# Shaping a minibinder against tetraacyldisaccharide 4'-kinase

The target is tetraacyldisaccharide 4'-kinase from Micrococcales.

Target sequence: MNDVIEPWLREILRCPIGKHELADGTAPDGSAELQCTQDCEGPGQRRGYPIQDGIPVLLGDQARVFTV

Starting binder: SNSGPSAAALRLLREMQRKFAEKRPELEEKARRGSARAARGLEIARAFIYAIAAAVEANEFPDRHVDRTLDYHERILLRFLQ

A model of the two together, with the target as the first chain:
Amino acid sequence: MNDVIEPWLREILRCPIGKHELADGTAPDGSAELQCTQDCEGPGQRRGYPIQDGIPVLLGDQARVFTV
Amino acid sequence: SNSGPSAAALRLLREMQRKFAEKRPELEEKARRGSARAARGLEIARAFIYAIAAAVEANEFPDRHVDRTLDYHERILLRFLQ
Repeated sequence: MNDVIEPWLREILRCPIGKHELADGTAPDGSAELQCTQDCEGPGQRRGYPIQDGIPVLLGDQARVFTV
Repeated sequence: SNSGPSAAALRLLREMQRKFAEKRPELEEKARRGSARAARGLEIARAFIYAIAAAVEANEFPDRHVDRTLDYHERILLRFLQ
């Protein structure tokens, strides 16, 4: 299993909190994430969901929270 | 939008929940015995269902992906059982 989420899977996944689309991104440490494409629970607030063993971990309590 | 989620999308959610329930006792037993992998597998598999449910509730789930989504969720479950 590779580290990249297949396009078809990305098409169907939504943020479990804001229900908006997610996009490929990277955390500050360089690790791959699926990131919010819209504000999530506040102005400018976004979440980055980790990818573990090639599987997105779409859990709010495991998401990296950041500001845009 | 349409009059709500398609029958295929609702079937997908039912089958994912059924498969999760079927595998859950074995994963829970392994987690109780100290397997961090099994504990993580429970959380990841459940989170995947919630992510799909979000798309279905928004009436944004493409029916053409029902079968491959179900297969992917089952592969998650099997990966963390092994």

All structures and effects described here are computed predictions, untested by experiment.

## Step 1: R79I

For the R79I variant, predicted binding stays about level with the starting binder, our initial reference. R79, on binder helix 3, hydrogen-bonds to the backbone of target D53. Isoleucine cannot make that bond and only grazes target I55, while binder E43 gains contact with target L59. The hydrogen bond appears dispensable.

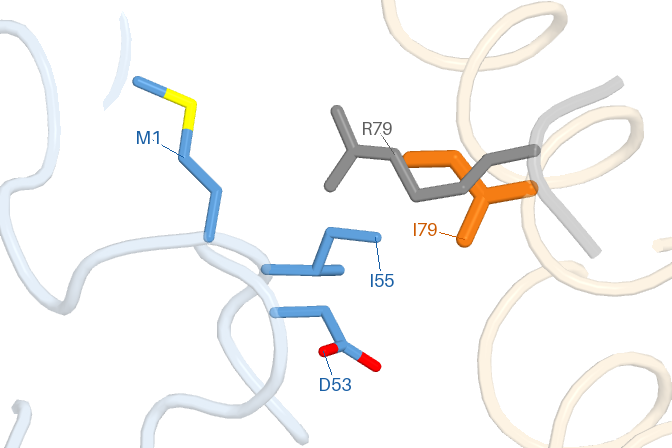
R79I near target D53 and I55, with the old side chain gray, the new one orange and target residues blue. Only one of the repeated predictions is pictured each time, with dashes for its possible hydrogen bonds; the text follows the consensus of the predictions, so the two can differ.

## Step 2: E43A + H65K + R68K

The binding outlook for E43A + H65K + R68K is likely neutral, so the reference stays. On helix 2, position 43 only brushes target L59 with either side chain. On helix 3, K65 loses most of the histidine's contact with target W8, whereas K68 lies against that ring as arginine does. Binder I52 also slips off target I12. Lysine may substitute at 68 because it too is long and positively charged.

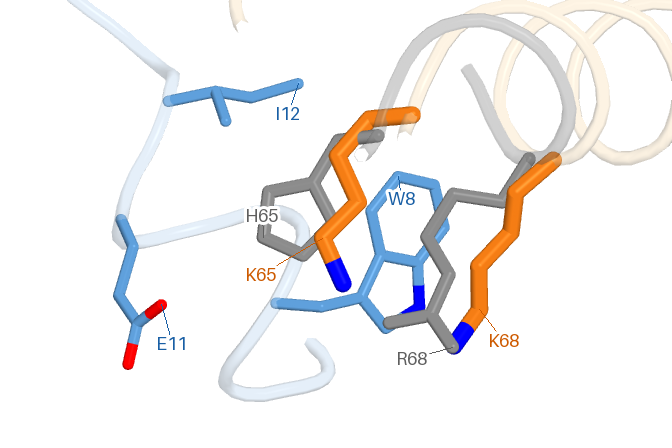
H65K and R68K beside target W8, E11 and I12.

## Step 3: A47V + F61Y + R79K

With A47V + F61Y + R79K, predicted binding suffers, and the set is dropped. In the reference, A47 on helix 2 meets target L58 and L59, loop residue F61 rests on target I12, and R79 bonds to the backbone of target D53. The variant cannot be placed reliably on the target, so contacts cannot tell us which mutation is responsible.

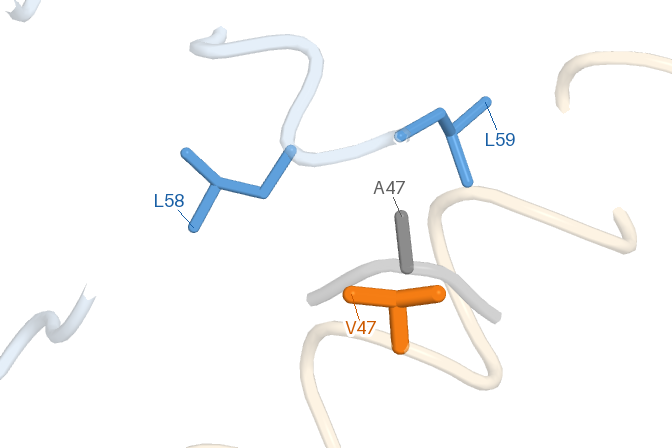
A47V beside target L58 and L59.

## Step 4: I44V + I52P + E57Y

For the I44V + I52P + E57Y variant, binding probably deteriorates sharply, and the reference stands. All three sites lie on helix 2, where I44 contacts target I55 and V57, I52 contacts target I12, and E57 forms a salt bridge with target K19. No dependable arrangement emerges for the variant. Proline tends to break helices, making it a suspect, but the shorter valine and lost charge could also contribute.

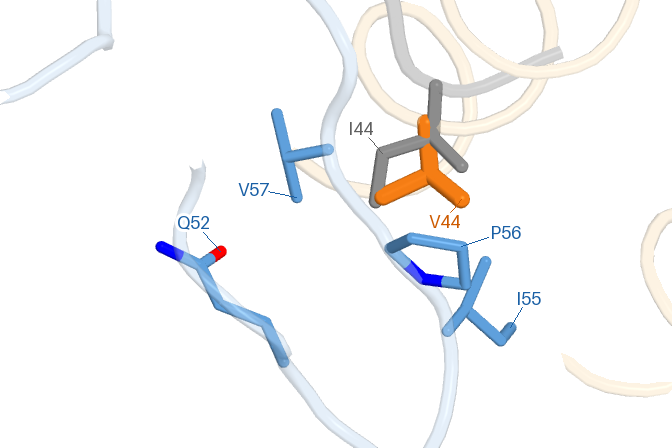
I44V near target I55, P56 and V57.

## Step 5: A51S

The predicted binding outlook for A51S is strongly positive, and this variant becomes the reference. Alanine on helix 2 touches target L58; serine instead hydrogen-bonds to the backbone of target R14. A small hydroxyl plausibly satisfies an exposed backbone group in this target loop without crowding it.

The surroundings adjust too. Binder E43, A55 and Y72 gain contacts with target L59, R14 and P56, respectively, while binder I44 leaves target I55 and binder A47 leaves target L59.

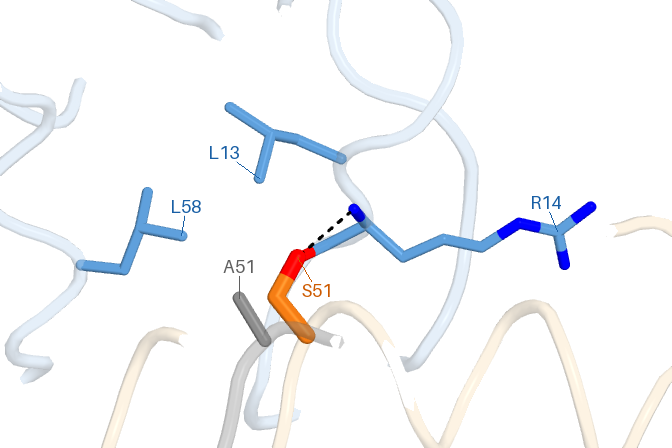
A51S among target L13, R14 and L58.

## Step 6: R40Q + A55V + R79H

With R40Q + A55V + R79H, predicted binding is essentially unaffected, and the mutations are not kept. On helix 2, Q40 preserves arginine's hydrogen bonds to target Q52 and Q62, and V55 still touches target R14. H79 gives up a salt bridge with target D53 but still hydrogen-bonds to that residue and contacts target I55. Binder A54 and H65 lose contact with target R14 and I12, respectively. Each replacement does much of its predecessor's job, which may explain the even result.

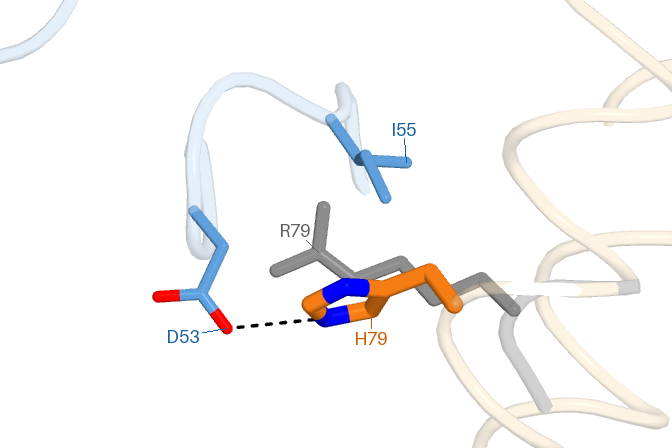
R79H beside target D53 and I55.

## Step 7: I52F

For the I52F variant, binding probably weakens greatly, so isoleucine stays. I52 nestles against target I12, whereas the phenylalanine variant has no trustworthy placement. Both side chains are hydrophobic, suggesting that shape matters here and a broad, rigid ring does not fit.

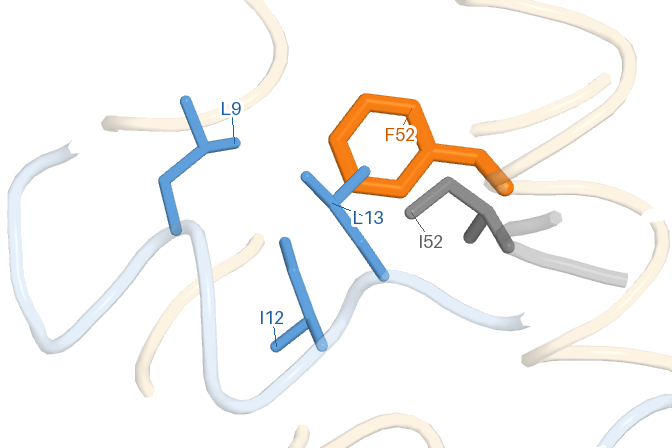
I52F near target L9, I12 and L13.

## Step 8: F48Y

The predicted binding outlook for F48Y is strongly negative, and the reference holds. F48 on helix 2 contacts target L9 and L13. Tyrosine retains only the latter, and binder Y72 loses target P56. The added hydroxyl is probably costly to accommodate among leucine side chains, which offer it no hydrogen-bond partner.

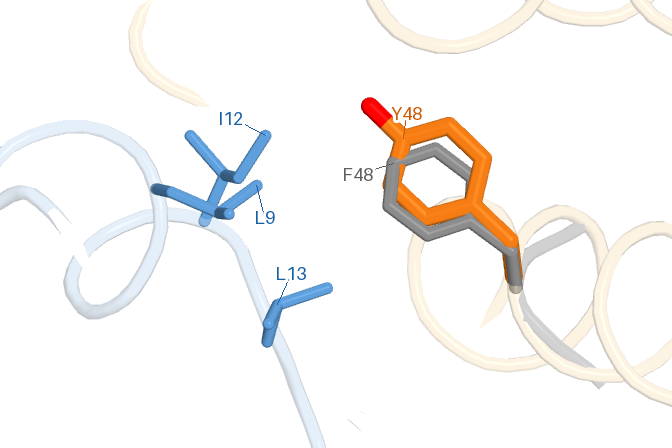
F48Y facing target L9, I12 and L13.

## Step 9: R68I

With R68I, predicted binding suffers badly, and arginine is retained. Both residues touch target W8, although binder Y72 loses target P56 in the variant. The contacts hardly explain so large a drop. One possibility is that the tryptophan ring favors a long, positively charged neighbor, consistent with the tolerated lysine in step 2.

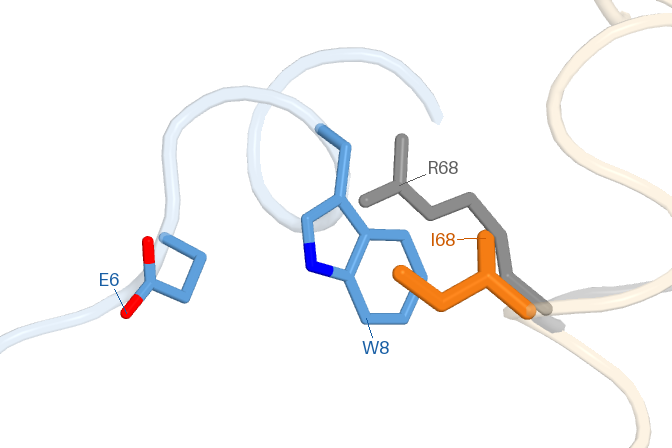
R68I near target E6 and W8.

## Step 10: R64H

For the R64H variant, binding probably deteriorates, leaving the reference unchanged. R64 on helix 3 makes only glancing contact with target E11. Histidine has no consistent partner, and binder Y72 loses target W8. Being shorter and mostly uncharged, histidine may forfeit an attraction to the glutamate that operates even without close packing.

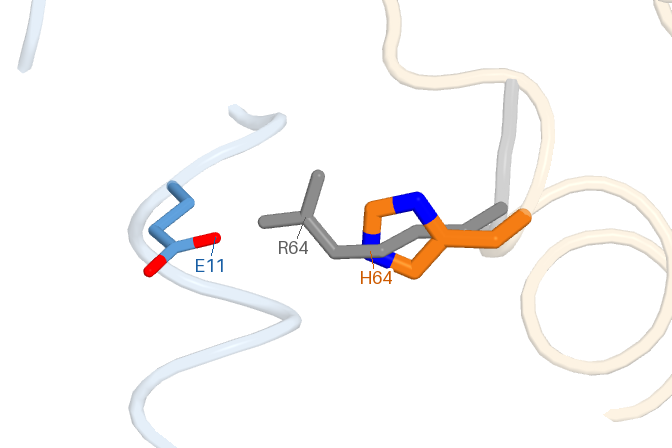
R64H near target E11.

## Step 11: R40S + S51W + R68K

The predicted binding outlook for R40S + S51W + R68K is very poor, and none is carried forward. In the reference, R40 bonds to target Q52 and Q62, S51 bonds to the backbone of target R14, and R68 leans on target W8. The variant's position on the target is uncertain. Crowding by tryptophan at 51 is a reasonable guess, though this step does not isolate it.

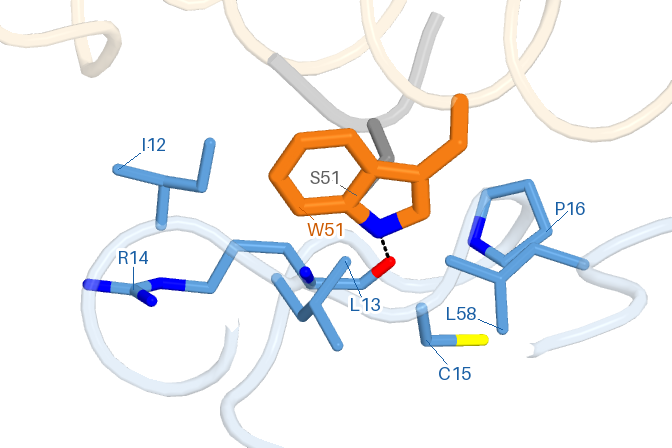
S51W among target L13, R14, P16 and L58.

## Step 12: S51T + A55Y + E60Q

With S51T + A55Y + E60Q, predicted binding falls steeply, and the set is discarded. All three original residues engage target R14: S51 through its backbone, A55 by packing, and loop residue E60 through a salt bridge. The variant yields no reliable complex. Threonine keeps a hydroxyl, but its extra methyl, the tyrosine's bulk or the missing charge could each disturb this cluster.

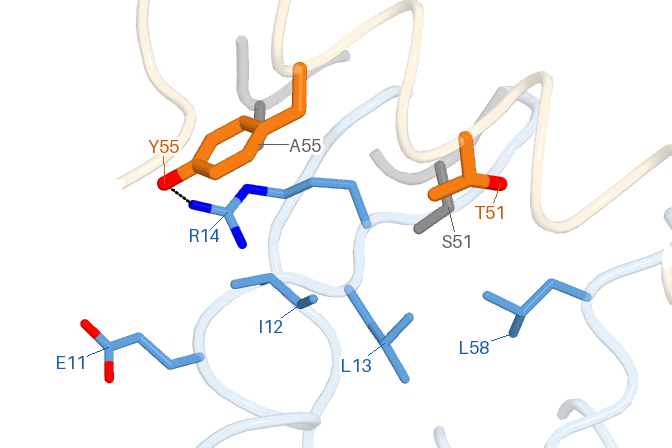
A55Y and S51T around target I12, L13 and R14.

## Step 13: A54W

For the A54W variant, binding probably deteriorates severely, so alanine remains. Either residue at this helix 2 site contacts target R14 and K19, and binder A47 even regains target L59. The contacts do not account for the loss; the large ring may simply be awkward to fit against this loop.

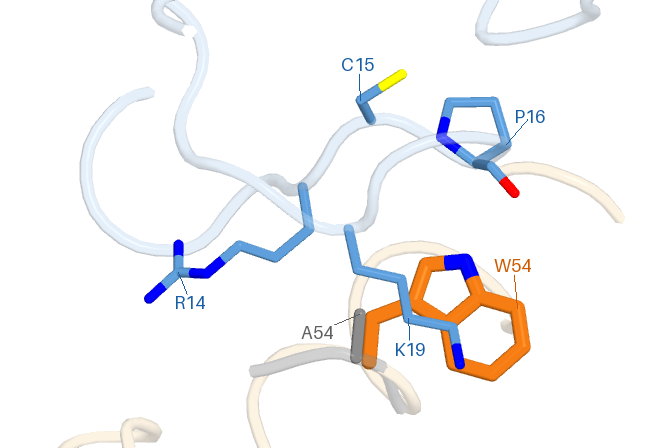
A54W beside target R14, P16 and K19.

## Step 14: S51Q + A54N + R68L

The computed binding outlook for S51Q + A54N + R68L is strongly negative, and the reference stays. Q51 keeps the backbone bond to target R14 and adds contacts with target L13 and L58. N54 leaves target R14 and merely skims target K19, while L68 still meets target W8. Binder A47, A55 and T69 lose target L58, R14 and I12, respectively. Preserving the hydrogen bond is evidently not enough, perhaps because larger residues displace their neighbors or because position 68 loses its charge.

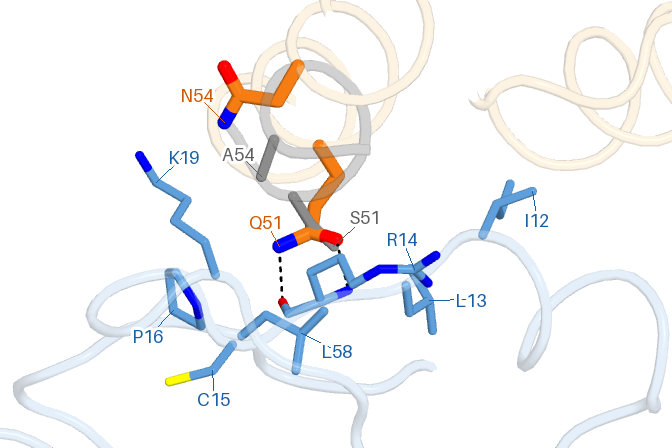
S51Q and A54N near target L13, R14, K19 and L58.

## Step 15: Y72F

With Y72F, predicted binding improves, and the mutation joins A51S in the reference. Tyrosine on helix 3 contacts target W8, L9 and P56 and hydrogen-bonds to the backbone of target G54. Phenylalanine gives up that bond and the tryptophan contact, settling against target L9, I55 and P56. Binder I44 gains target L59, while binder F80 loses target I55. Without its hydroxyl, the ring may sit more comfortably in this nonpolar patch.

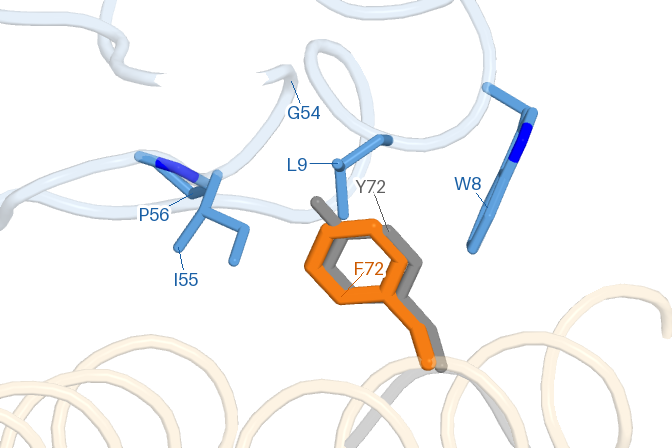
Y72F among target W8, L9, G54, I55 and P56.

## Step 16: F48Q

For the F48Q variant, binding probably drops a long way, and phenylalanine is kept. Glutamine loses the contacts with target L9 and L13 and finds no stable replacement. Binder F80 regains target I55, and binder I44 loses target L59. Together with F48Y, this suggests that the site needs a fully nonpolar side chain.

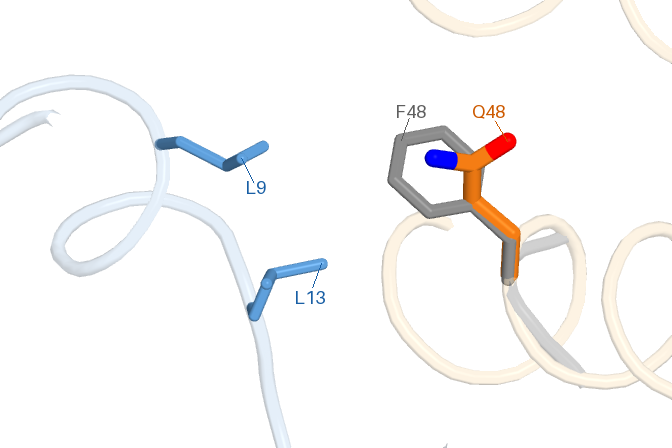
F48Q facing target L9 and L13.

## Step 17: R40L + A47I + R79H

The binding outlook for R40L + A47I + R79H is likely positive, and all three enter the reference. L40 surrenders the hydrogen bonds to target Q52 and Q62, only brushing those residues and target L59. Where A47 touches just target L58, I47 reaches target P16, L58 and L59. H79 trades the salt bridge with target D53 for packing and keeps target I55.

Elsewhere, binder Y50 gains target P16, binder I44 loses target L59, and binder E60 no longer sits near the like-charged target E21. Fuller hydrophobic packing at 47 is an attractive explanation, but no variant separates it from the other mutations.

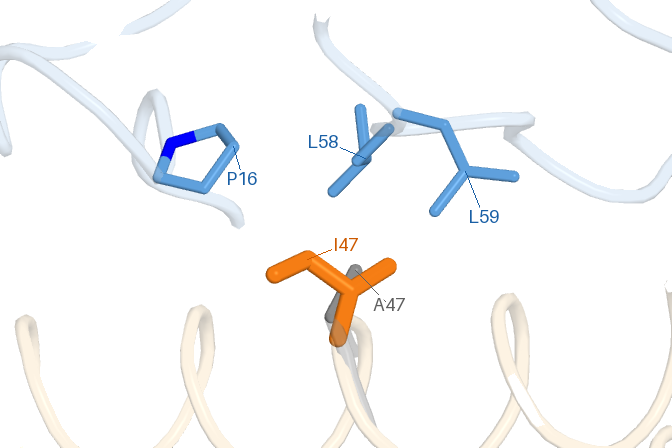
A47I beside target P16, L58 and L59.

## Step 18: L40N + S51I + I76W

With L40N + S51I + I76W, predicted binding suffers heavily, and the reference holds. N40 touches target L59 and bonds to target Q62. On helix 3, W76 adds target P56 to the existing contact with target I55. I51 presses against target L13 and R14 but cannot make serine's backbone bond. Among other shifts, binder I47, Y50 and A54 lose target L59, P16 and R14, respectively. The new contacts may fail to repay the loss of serine, although the tryptophan could also be at fault.

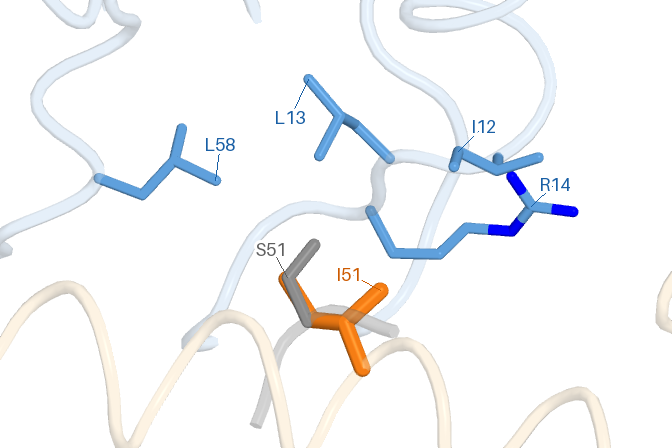
S51I among target I12, L13, R14 and L58.

## Step 19: R68F

For the R68F variant, binding probably deteriorates sharply, and arginine stays. R68 lies against target W8, while the variant has no dependable bound arrangement. As with R68I, hydrophobicity alone seems unable to replace a flexible, positively charged side chain.

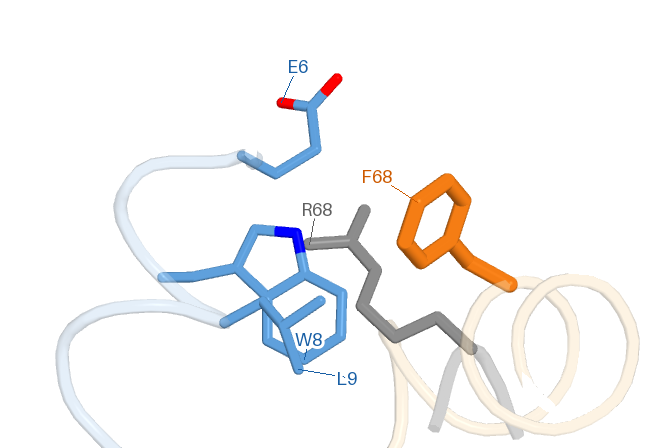
R68F near target E6, W8 and L9.

## What the target wants from a binder

The best design carries R40L + A47I + A51S + Y72F + R79H. It has a confidently modelled interface and is predicted to bind far better than the start.

Final binder: SNSGPSAAALRLLREMQRKFAEKRPELEEKARRGSARAALGLEIARIFIYSIAAAVEANEFPDRHVDRTLDFHERILLHFLQ

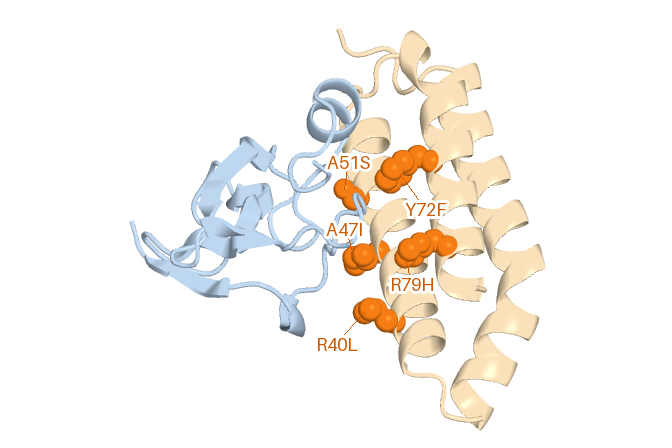
The final complex, with the target pale blue, the binder pale orange and side chains that differ from the start as orange spheres.

The predictions favor a hydrophobic core built from binder helices 2 and 3. F48 covers target L9 and L13, I52 meets target I12, F72 spans target L9, I55 and P56, and I47 reaches target P16, L58 and L59. Beside target R14, they favor small residues: serine at 51 to bond with the backbone, and alanine at 54. Complementary charges flank this core, with binder E60 pairing with target R14 and binder R64 with target E11, while a long, positive side chain at 68 suits target W8. Binder positions 40 and 79 appear more forgiving.

The predictions argue against polar groups at 48, an aromatic ring at 52, bulk at 54, histidine at 64 and purely hydrophobic residues at 68. Every variant with a residue larger than serine at 51 also fares much worse, as does the one with proline in helix 2, though these always carry other mutations.